# Mutating a minibinder against a bacterial acyltransferase

Target, a bacterial acyltransferase sequence: MEFINPSNISIGDNVVINKKVLLDGRGGKLVIGNNVDIAQEVNIWTLEHDVNDNMHKEKPGDVIIEDFVWIASRVTILPGVKIGKGAVVACGAVVTKDVPSLSIVGGIPARIIGYRKNNLSYKLDYSPWFQ

Starting binder, 67 residues: DHNSPNRLRLEYPYPGGKSLTWSYSVDLGQLIVRRKGKVSKADKKRADKEALKILAKRIPEMEAARQ

The two are predicted to dock like this:
Amino acid sequence: MEFINPSNISIGDNVVINKKVLLDGRGGKLVIGNNVDIAQEVNIWTLEHDVNDNMHKEKPGDVIIEDFVWIASRVTILPGVKIGKGAVVACGAVVTKDVPSLSIVGGIPARIIGYRKNNLSYKLDYSPWFQ
Amino acid sequence: DHNSPNRLRLEYPYPGGKSLTWSYSVDLGQLIVRRKGKVSKADKKRADKEALKILAKRIPEMEAARQ
């Protein structure tokens, strides 16, 4: 698990982050809300390089993960993306654009594949392994 | 065992039995962030900044020591 430039990262309450997750705060703010579940091997980038620039200039962007978002395993999130409240990102997706609230997105690049039927009244209350 | 070499818990207590807790297990590779009670936005921002600074340093060290 890796935090790059953690001073630009904020994480809300009742959040679970699983193994081999990378959180990048180099290019902008990474904001993670409440009741967020991030599965293993997820990479969240706030910095990339511009493929349309011959010098490969840095291309920064804030990332916002809203409340009740569930990010499945091996997802990649690119700079400048907002993932809307209660959205689900399917396993292996590459998210290049904003994800609407309560949508389910998948694929490379990620596209809407469904909608979540949930009133978002739950709390992620994982038992601490210390108890 | 709360203080095993494979686990790190950072607890930030506040008046009234309130707290912010960051718990990492290297065995599970899992970080859990919890709040007990209502903590001001300023107190949370301060605790989160300190906790993430510690975790960003300690987690790689703990993972490397597992080898």
């Amino acid at each position: 698990m890796e935090f790059i430039n953690p001073s630009n990262i904020s994480i809300g309450d009742n959040v679970v982050i699983n193994k081999k997750v990378l959180l990048d705060g180099r290019g902008g703010k990474l904001v993670i809300g409440n009741n967020v579940d991030i599965a293993q091997e997820v990479n969240i980038w706030t910095l990339e390089h511009d493929v349309n620039d011959n010098m490969h200039k840095e291309k920064p962007g804030d990332v916002i993960i809203e409340d009740f978002v569930w990010i499945a395993s091996r997802v990649t999130i690119l700079p400048g993306v907002k993932i809307g409240k209660g959205a689900v990102v399917a396993c292996g997706a590459v998210v290049t654009k904003d994800v609407p609230s309560l949508s389910i997105v998948g694929g490379i690049p990620a596209r809407i594949i469904g909608y979540r039927k949930n009133n978002l009244s739950y709390k992620l209350d994982y038992s601490p392994w210390f108890q | 065992d709360h203080n095993s070499p494979n686990r790190l818990r950072l607890e930030y207590p506040y008046p009234g039995g309130k707290s912010l807790t960051w718990s990492y297990s290297v065995d599970l590779g899992q970080l859990i962030v919890r709040r007990k009670g209502k903590v001001s936005k300023a107190d949370k921002k301060r605790a989160d900044k300190e906790a993430l600074k510690i975790l960003a340093k300690r987690i790689p060290e703990m993972e490397a020591a597992r080898q």

The site centers on the target's N-terminal stretch, M1 to K19. The binder's third strand pairs with target N14 to K19, and its helix lies across target M1, F3, P6 and I9. The starting design also reaches target residues between D125 and F130.

All structures and binding effects here come from computation, not experiment. Each variant is made from, and compared with, the best design so far. Residues are the binder's unless assigned to the target.

## L28R/V33M/R34K/E63Q

Loop residue L28 touches target W129. On the third strand, V33 pairs with target N14 and V15, and R34 forms a salt bridge with target D125. Helix residue E63 hydrogen-bonds to target M1's backbone. Does this variant hold on more tightly?

Seemingly not; its predicted grip loosens. The pairing and salt bridge survive, and R28 and K34 add hydrogen bonds, but Q63 only grazes target M1. That loss or methionine's extra length may be responsible.

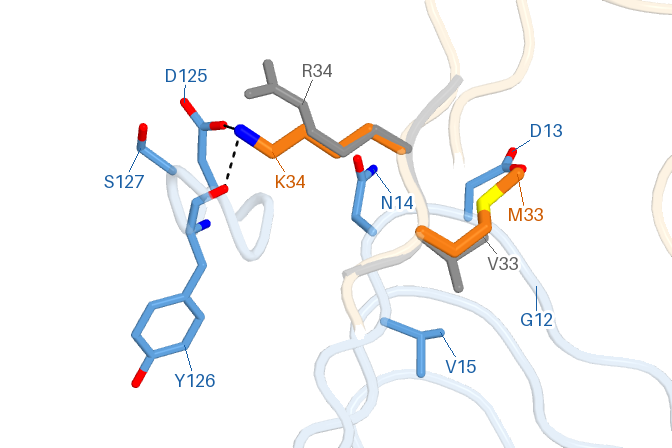
R34K and V33M near target D13, N14, V15 and D125, with old side chains gray, new ones orange and target residues blue. Only one of the repeated predictions is pictured each time, with dashes for its possible hydrogen bonds; only those that persist from model to model count as bonds in the text.

## W22Y

W22, on the second strand, rests against target I11. Were the binder to carry tyrosine there, how would it fare?

Likely better, and W22Y is kept. Y22 makes no lasting target contact, and R7 and S23 leave target F130, but D48 and L52 now reach target I11. The smaller ring may let the helix settle closer.

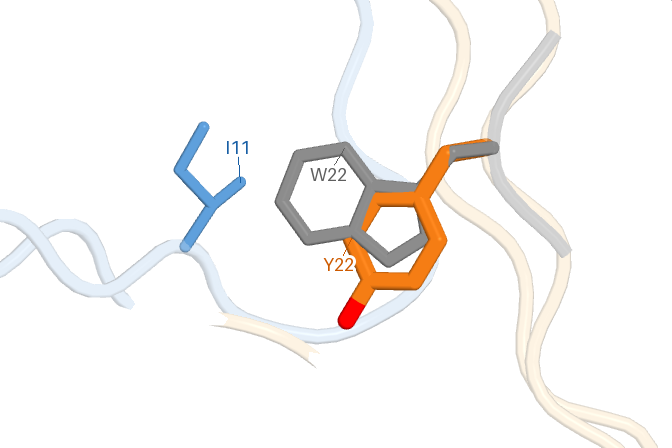
W22Y beside target I11.

## V33L/K44R

V33 now touches target I11. Helix residue K44 hydrogen-bonds to that residue's backbone, lies against target G12 and forms a salt bridge with target D13. Would these mutations change binding?

Yes, it is predicted to be much weaker. L33 keeps valine's contacts, while R44 merely brushes target D13. Arginine retains the charge, but its broader tip may fit this turn poorly.

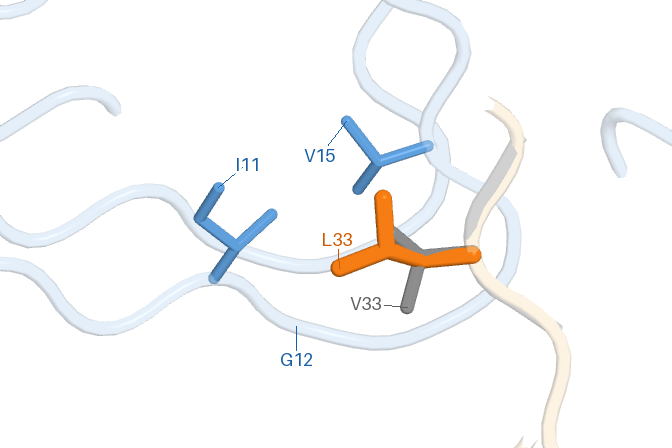
V33L near target I11, G12 and V15.

## L28F/L52Y

L28 grazes target K19, and helix residue L52 sits among target F3, I9 and I11. Do aromatic replacements tighten the hold?

Seemingly not; the modelled grip loosens sharply. F28 reaches target W129, but Y52 loses target I9, and K44's salt bridge and D48's hydrogen bond disappear. Tyrosine's hydroxyl-tipped ring may displace the helix from this nonpolar patch.

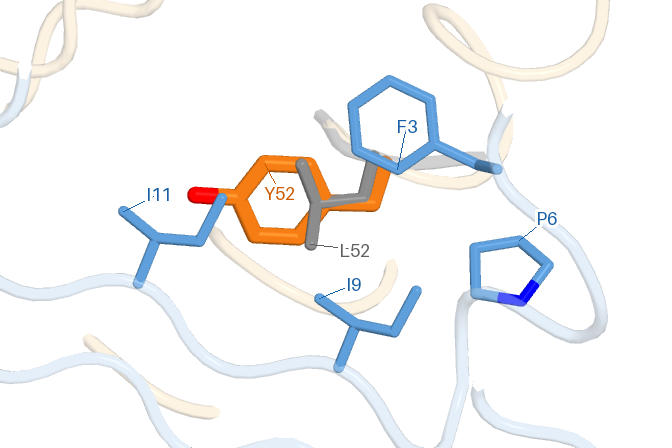
L52Y among target F3, P6, I9 and I11.

## L31V/V33L/A56I/E63F

On the third strand, L31 touches target M1 and I17, and V33 touches target I11. On the helix, A56 meets target F3 and P6, and E63 bonds to target M1. How would this variant fare?

Likely far worse. No reliable binding arrangement emerges, so contacts cannot explain the result. Shortening L31 while enlarging its partners could spoil the fit of the nonpolar face.

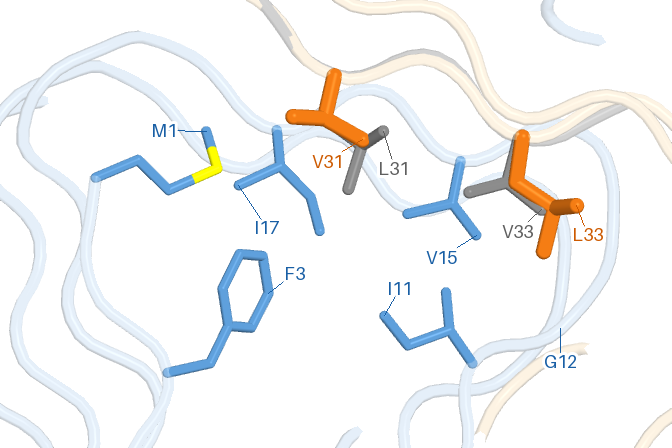
V33L and L31V with target M1, F3, I11, V15 and I17.

## L28D/V33L/D48V/L52N

L28 skims target K19, V33 and L52 touch target I11, and helix residue D48 hydrogen-bonds to its backbone. Would the binder bind any differently with these mutations?

Yes, far more weakly in the prediction. N52 bonds to the backbone of target P6 and I9, but positions 44, 48 and 52 all lose target I11. The new polar bonds probably cannot repay those losses.

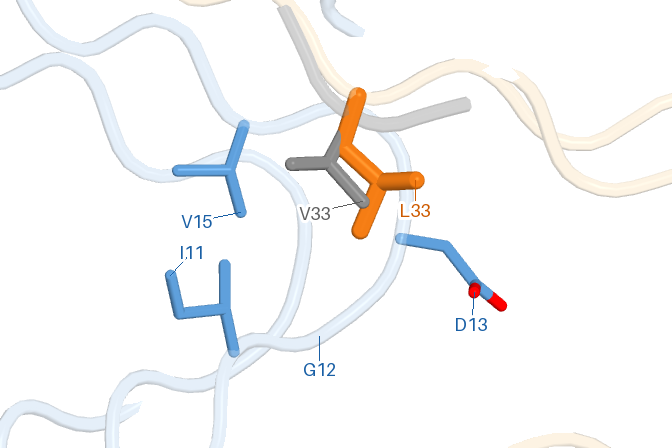
V33L beside target I11, G12, D13 and V15.

## Q30N/V33F

Q30, on the third strand, hydrogen-bonds to target N18, while V33 lies against target I11. Does this variant grip more tightly?

Seemingly not; its computed hold is much looser. The shorter N30 loses the bond. F33 spreads onto target V15 and I17, but L31's side chain leaves target I17, and K44's salt bridge and D48's hydrogen bond go. The ring may crowd its neighbors out.

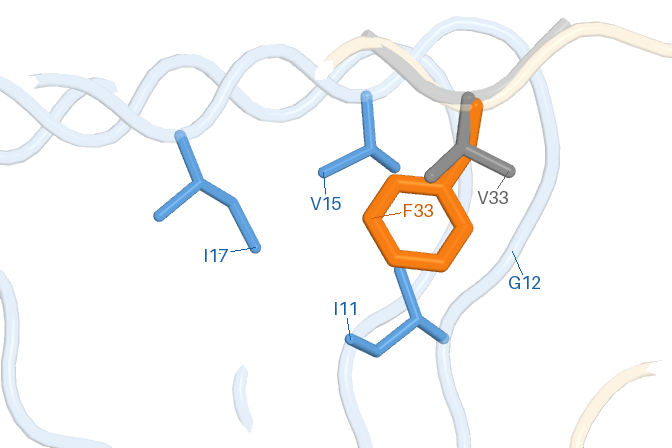
V33F among target I11, V15 and I17.

## H2N

H2, in the binder's opening loop, just brushes target W129. How would asparagine fare there?

Likely on par, so H2 stays. N2 has no persistent target contact, suggesting that this peripheral position contributes little.

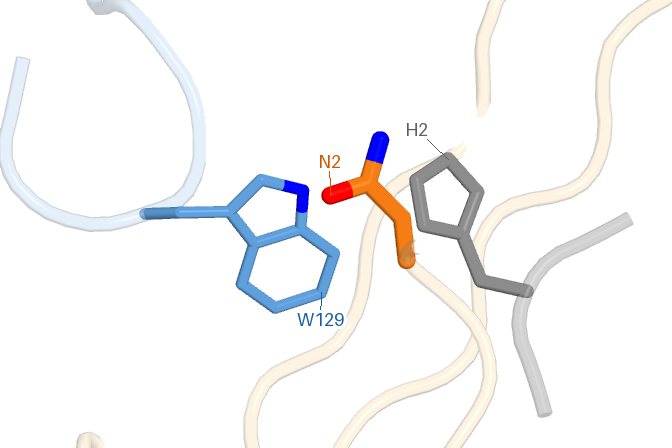
H2N near target W129.

## L20V/S23Q/L52F/L55V

On the second strand, L20 grazes target D13 and S23 touches target P128. L52 meets target F3, I9 and I11, and nearby L55 skims target F3. Would this combination alter binding?

Yes, it is expected to weaken greatly. F52 keeps leucine's partners and V55 settles against target F3, but K44's salt bridge breaks. Valine's branch beside the backbone suits helices poorly and may shift this one.

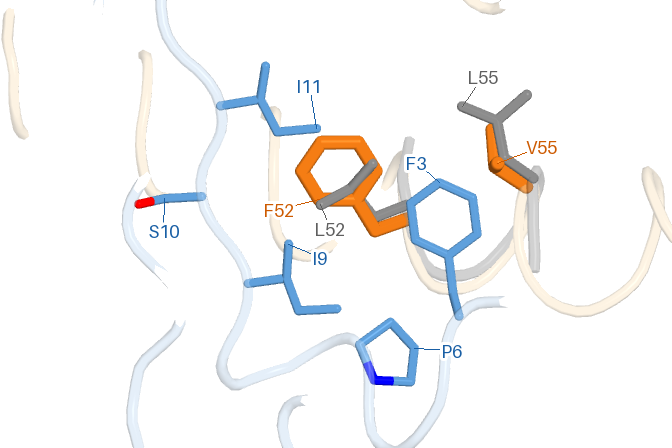
L52F and L55V near target F3, I9 and I11.

## L55I

L55 lies on the helix, in faint contact with target F3. Does isoleucine give a tighter hold?

Seemingly not; the predicted grip loosens. I55 and L31 gain contact with target F3, yet K44 again loses its salt bridge. Isoleucine branches like valine, so it may nudge the helix similarly.

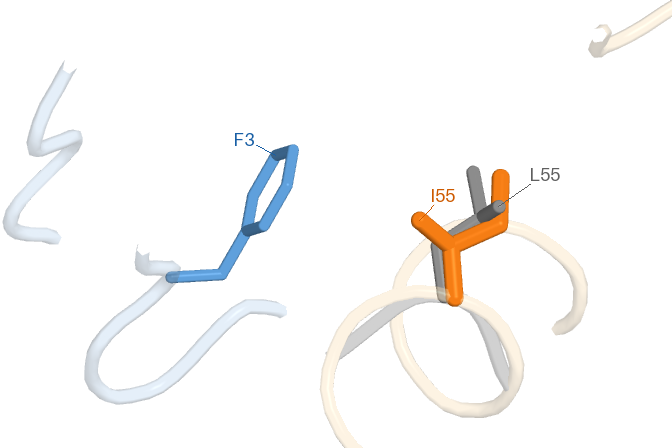
L55I beside target F3.

## R7W/R34Q

R7, on the first strand, touches target W129, and R34 forms a salt bridge with target D125. How would the binder fare with both replaced?

Likely about the same, and neither mutation is kept. W7 only skims target Q131, while Q34 rests on target Y126. The lost salt bridge seems dispensable, perhaps because water competes for both charges.

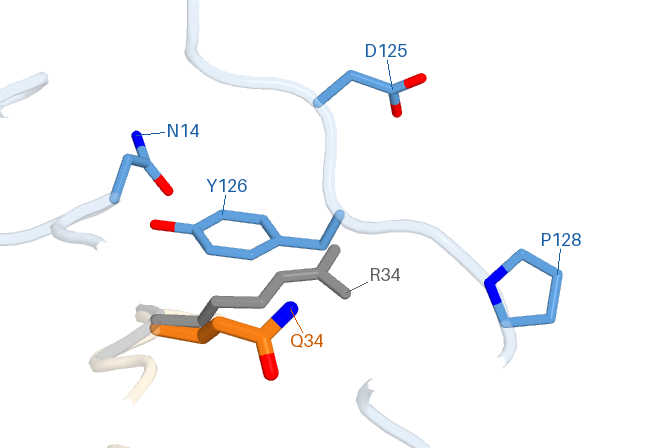
R34Q near target N14, D125, Y126 and P128.

## L28P/R34E/R35G/L52F

L28 grazes target K19, R34 and R35 form salt bridges with target D125 and D13 respectively, and L52 fills the patch of target F3, I9 and I11. Would these mutations make a difference?

Yes, modelled binding is stronger, and all four are carried forward. F52 adds target S10 to its contacts, while P28, E34 and G35 hardly meet the target. Broader ring contact or a loop stiffened by proline could help. No mutation can be credited alone, and L52F also appears in an earlier, much poorer variant.

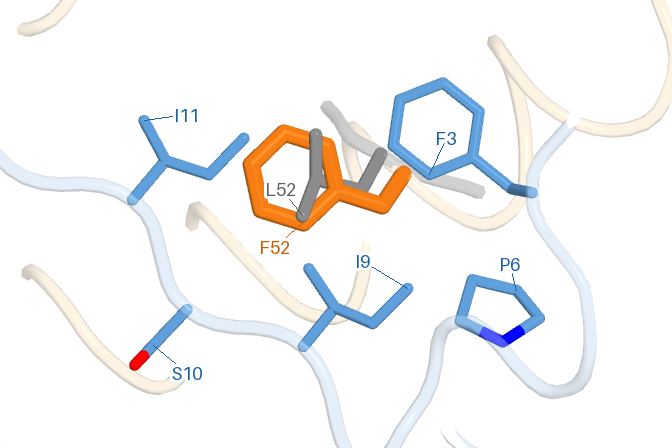
L52F among target F3, I9, S10 and I11.

## Q30E/E34D/F52Y/E63D

Q30 bonds to target N18, E34 skims target D13 and N14, F52 covers the nonpolar patch, and E63 bonds to target M1. Does this variant hold on more tightly?

Seemingly not; its predicted grip slackens greatly. E30 and D63 lose those bonds, and D34 puts negative charge near target D13. As before, Y52 misses target I9 and K44's salt bridge goes. Charge repulsion and a displaced helix may both contribute.

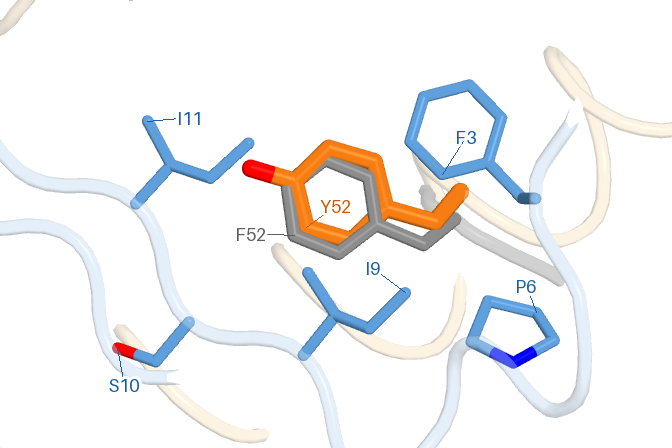
F52Y among target F3, P6, I9 and I11.

## Q30F

Q30 lies against target V16 and hydrogen-bonds to target N18. Were it phenylalanine, how would the binder fare?

Likely worse. F30 touches target N18 and W129 but gives up both the bond and target V16, while E34 comes near the like charge of target D125. This position seems to prefer a long amide.

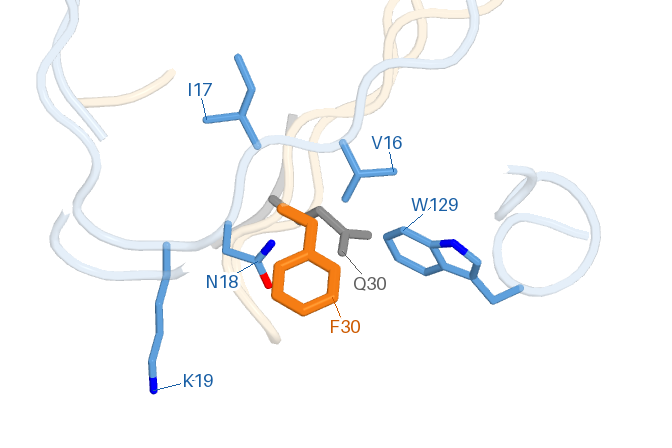
Q30F near target V16, N18 and W129.

## K44E

K44 engages the target's I11 backbone, G12 and D13. Would glutamate change binding?

Yes, the computed binding is far weaker. E44 holds no stable target contact, and Y24 and F52 slip from target M1 and S10 respectively. An acid cannot donate lysine's hydrogen bond and probably repels target D13.

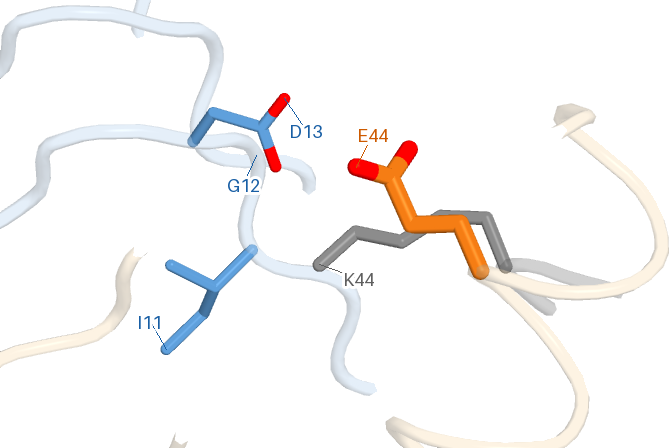
K44E beside target I11, G12 and D13.

## Q30E/L31N/D48E/I59Q

Q30 bonds to target N18 and D48 to target I11. L31 touches target M1, F3 and I17, and helix residue I59 also meets target M1. Does this variant bind more tightly?

Seemingly not; the prediction is far poorer and gives no dependable placement on the target. Making L31 and I59 polar plausibly strips the nonpolar cover from target M1, though there are no contacts to confirm it.

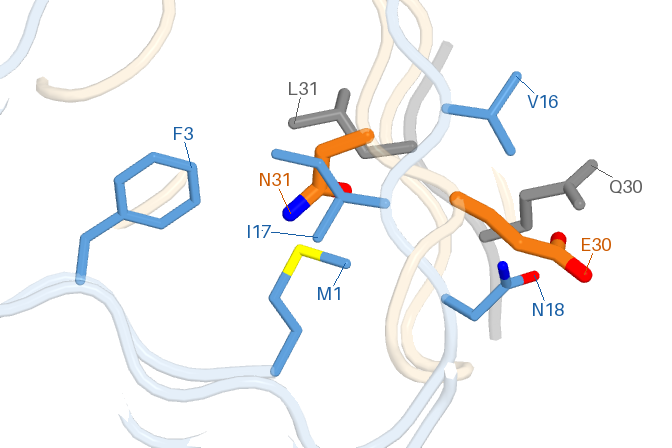
L31N and Q30E, laid onto the earlier design's pose, near target M1, F3, V16, I17 and N18.

## P28R/L31I

P28 brushes target K19, while L31 nestles among target M1, F3 and I17. How would this pair of mutations fare?

Likely far worse, with the binder's position left uncertain. Isoleucine is just as nonpolar as leucine, so exact shape may matter at 31. Losing proline, or placing arginine near target K19, could also contribute.

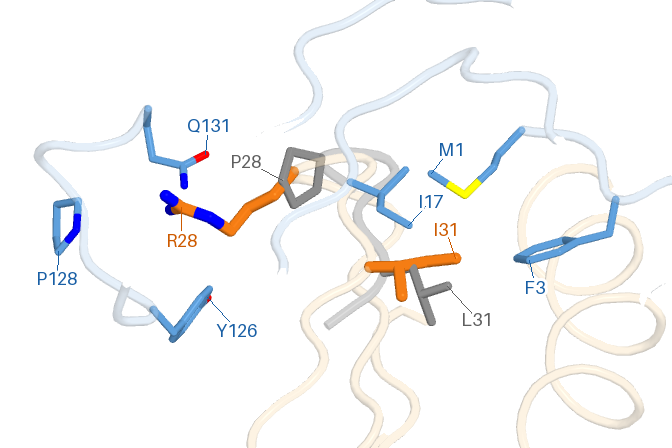
L31I and P28R with target M1, F3, I17 and P128.

## F52W/A56M

F52 contacts target F3, I9, S10 and I11, and A56 sits against target F3 and P6. Would larger side chains change binding?

Yes, it is predicted to weaken sharply. W52 loses target I9 and S10, M56 loses target P6, and D48's hydrogen bond disappears. The added bulk probably props the helix away.

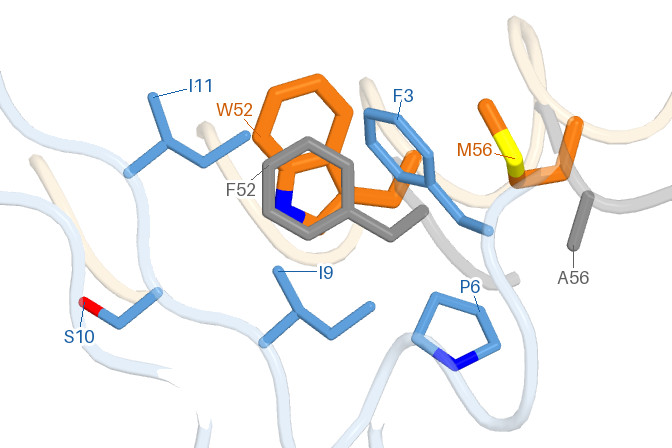
F52W and A56M near target F3, P6, I9 and I11.

## D48N/F52L

D48 hydrogen-bonds to target I11's backbone, and F52 spans target F3, I9, S10 and I11. Does this variant hold on more tightly?

Seemingly yes; predicted binding improves, and both mutations are kept. N48 retains the bond and takes over contact with target S10, while L52 covers the nonpolar residues. A neutral amide may be easier to bury than an acid, although neither mutation is tested alone.

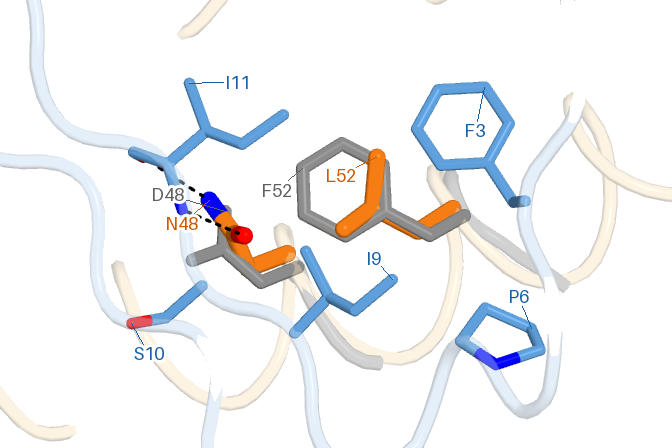
F52L and D48N near target F3, I9, S10 and I11.

## The design and its target

The best design overall: DHNSPNRLRLEYPYPGGKSLTYSYSVDPGQLIVEGKGKVSKADKKRANKEALKILAKRIPEMEAARQ

It carries W22Y/L28P/R34E/R35G/D48N, with position 52 back to leucine. It is predicted to bind far better than the start, through a confidently modelled interface.

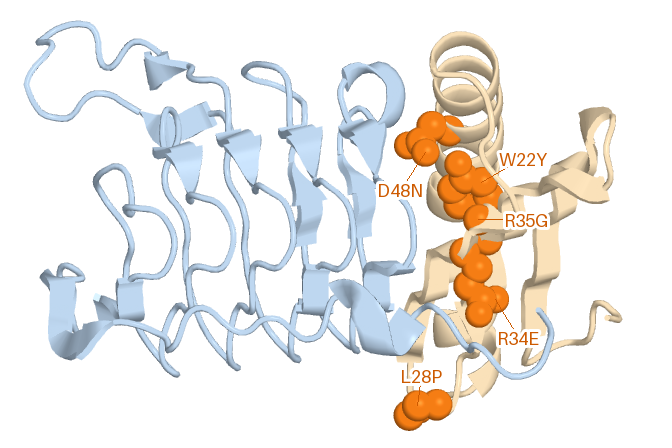
The whole final complex, with the target pale blue, the binder pale orange and side chains that differ from the start as orange spheres.

The predictions favor backbone pairing of G29, L31 and V33 with the target's N14 to K19 edge, backed by closely fitted nonpolar side chains. That means leucine at 31 for target M1 and I17, valine at 33 for target I11, and leucine or phenylalanine at 52 for target F3, I9 and I11. Small A56 meets target F3 and P6, I32 covers target V16, and Y24 and I59 cover target M1.

Around this core they favor lysine at 44 for the target's I11 to D13 turn, asparagine at 48 for target I11's backbone, glutamine at 30 for target N18 and glutamate at 63 for target M1. Tyrosine is preferred to tryptophan at 22, and contacts with target D125 to F130 appear optional.

The clearest things to avoid, each tested alone, are glutamate at 44, phenylalanine at 30 and isoleucine at 55. Combined mutations also argue against replacing L31, enlarging V33 or A56, and putting tyrosine, tryptophan or asparagine at 52.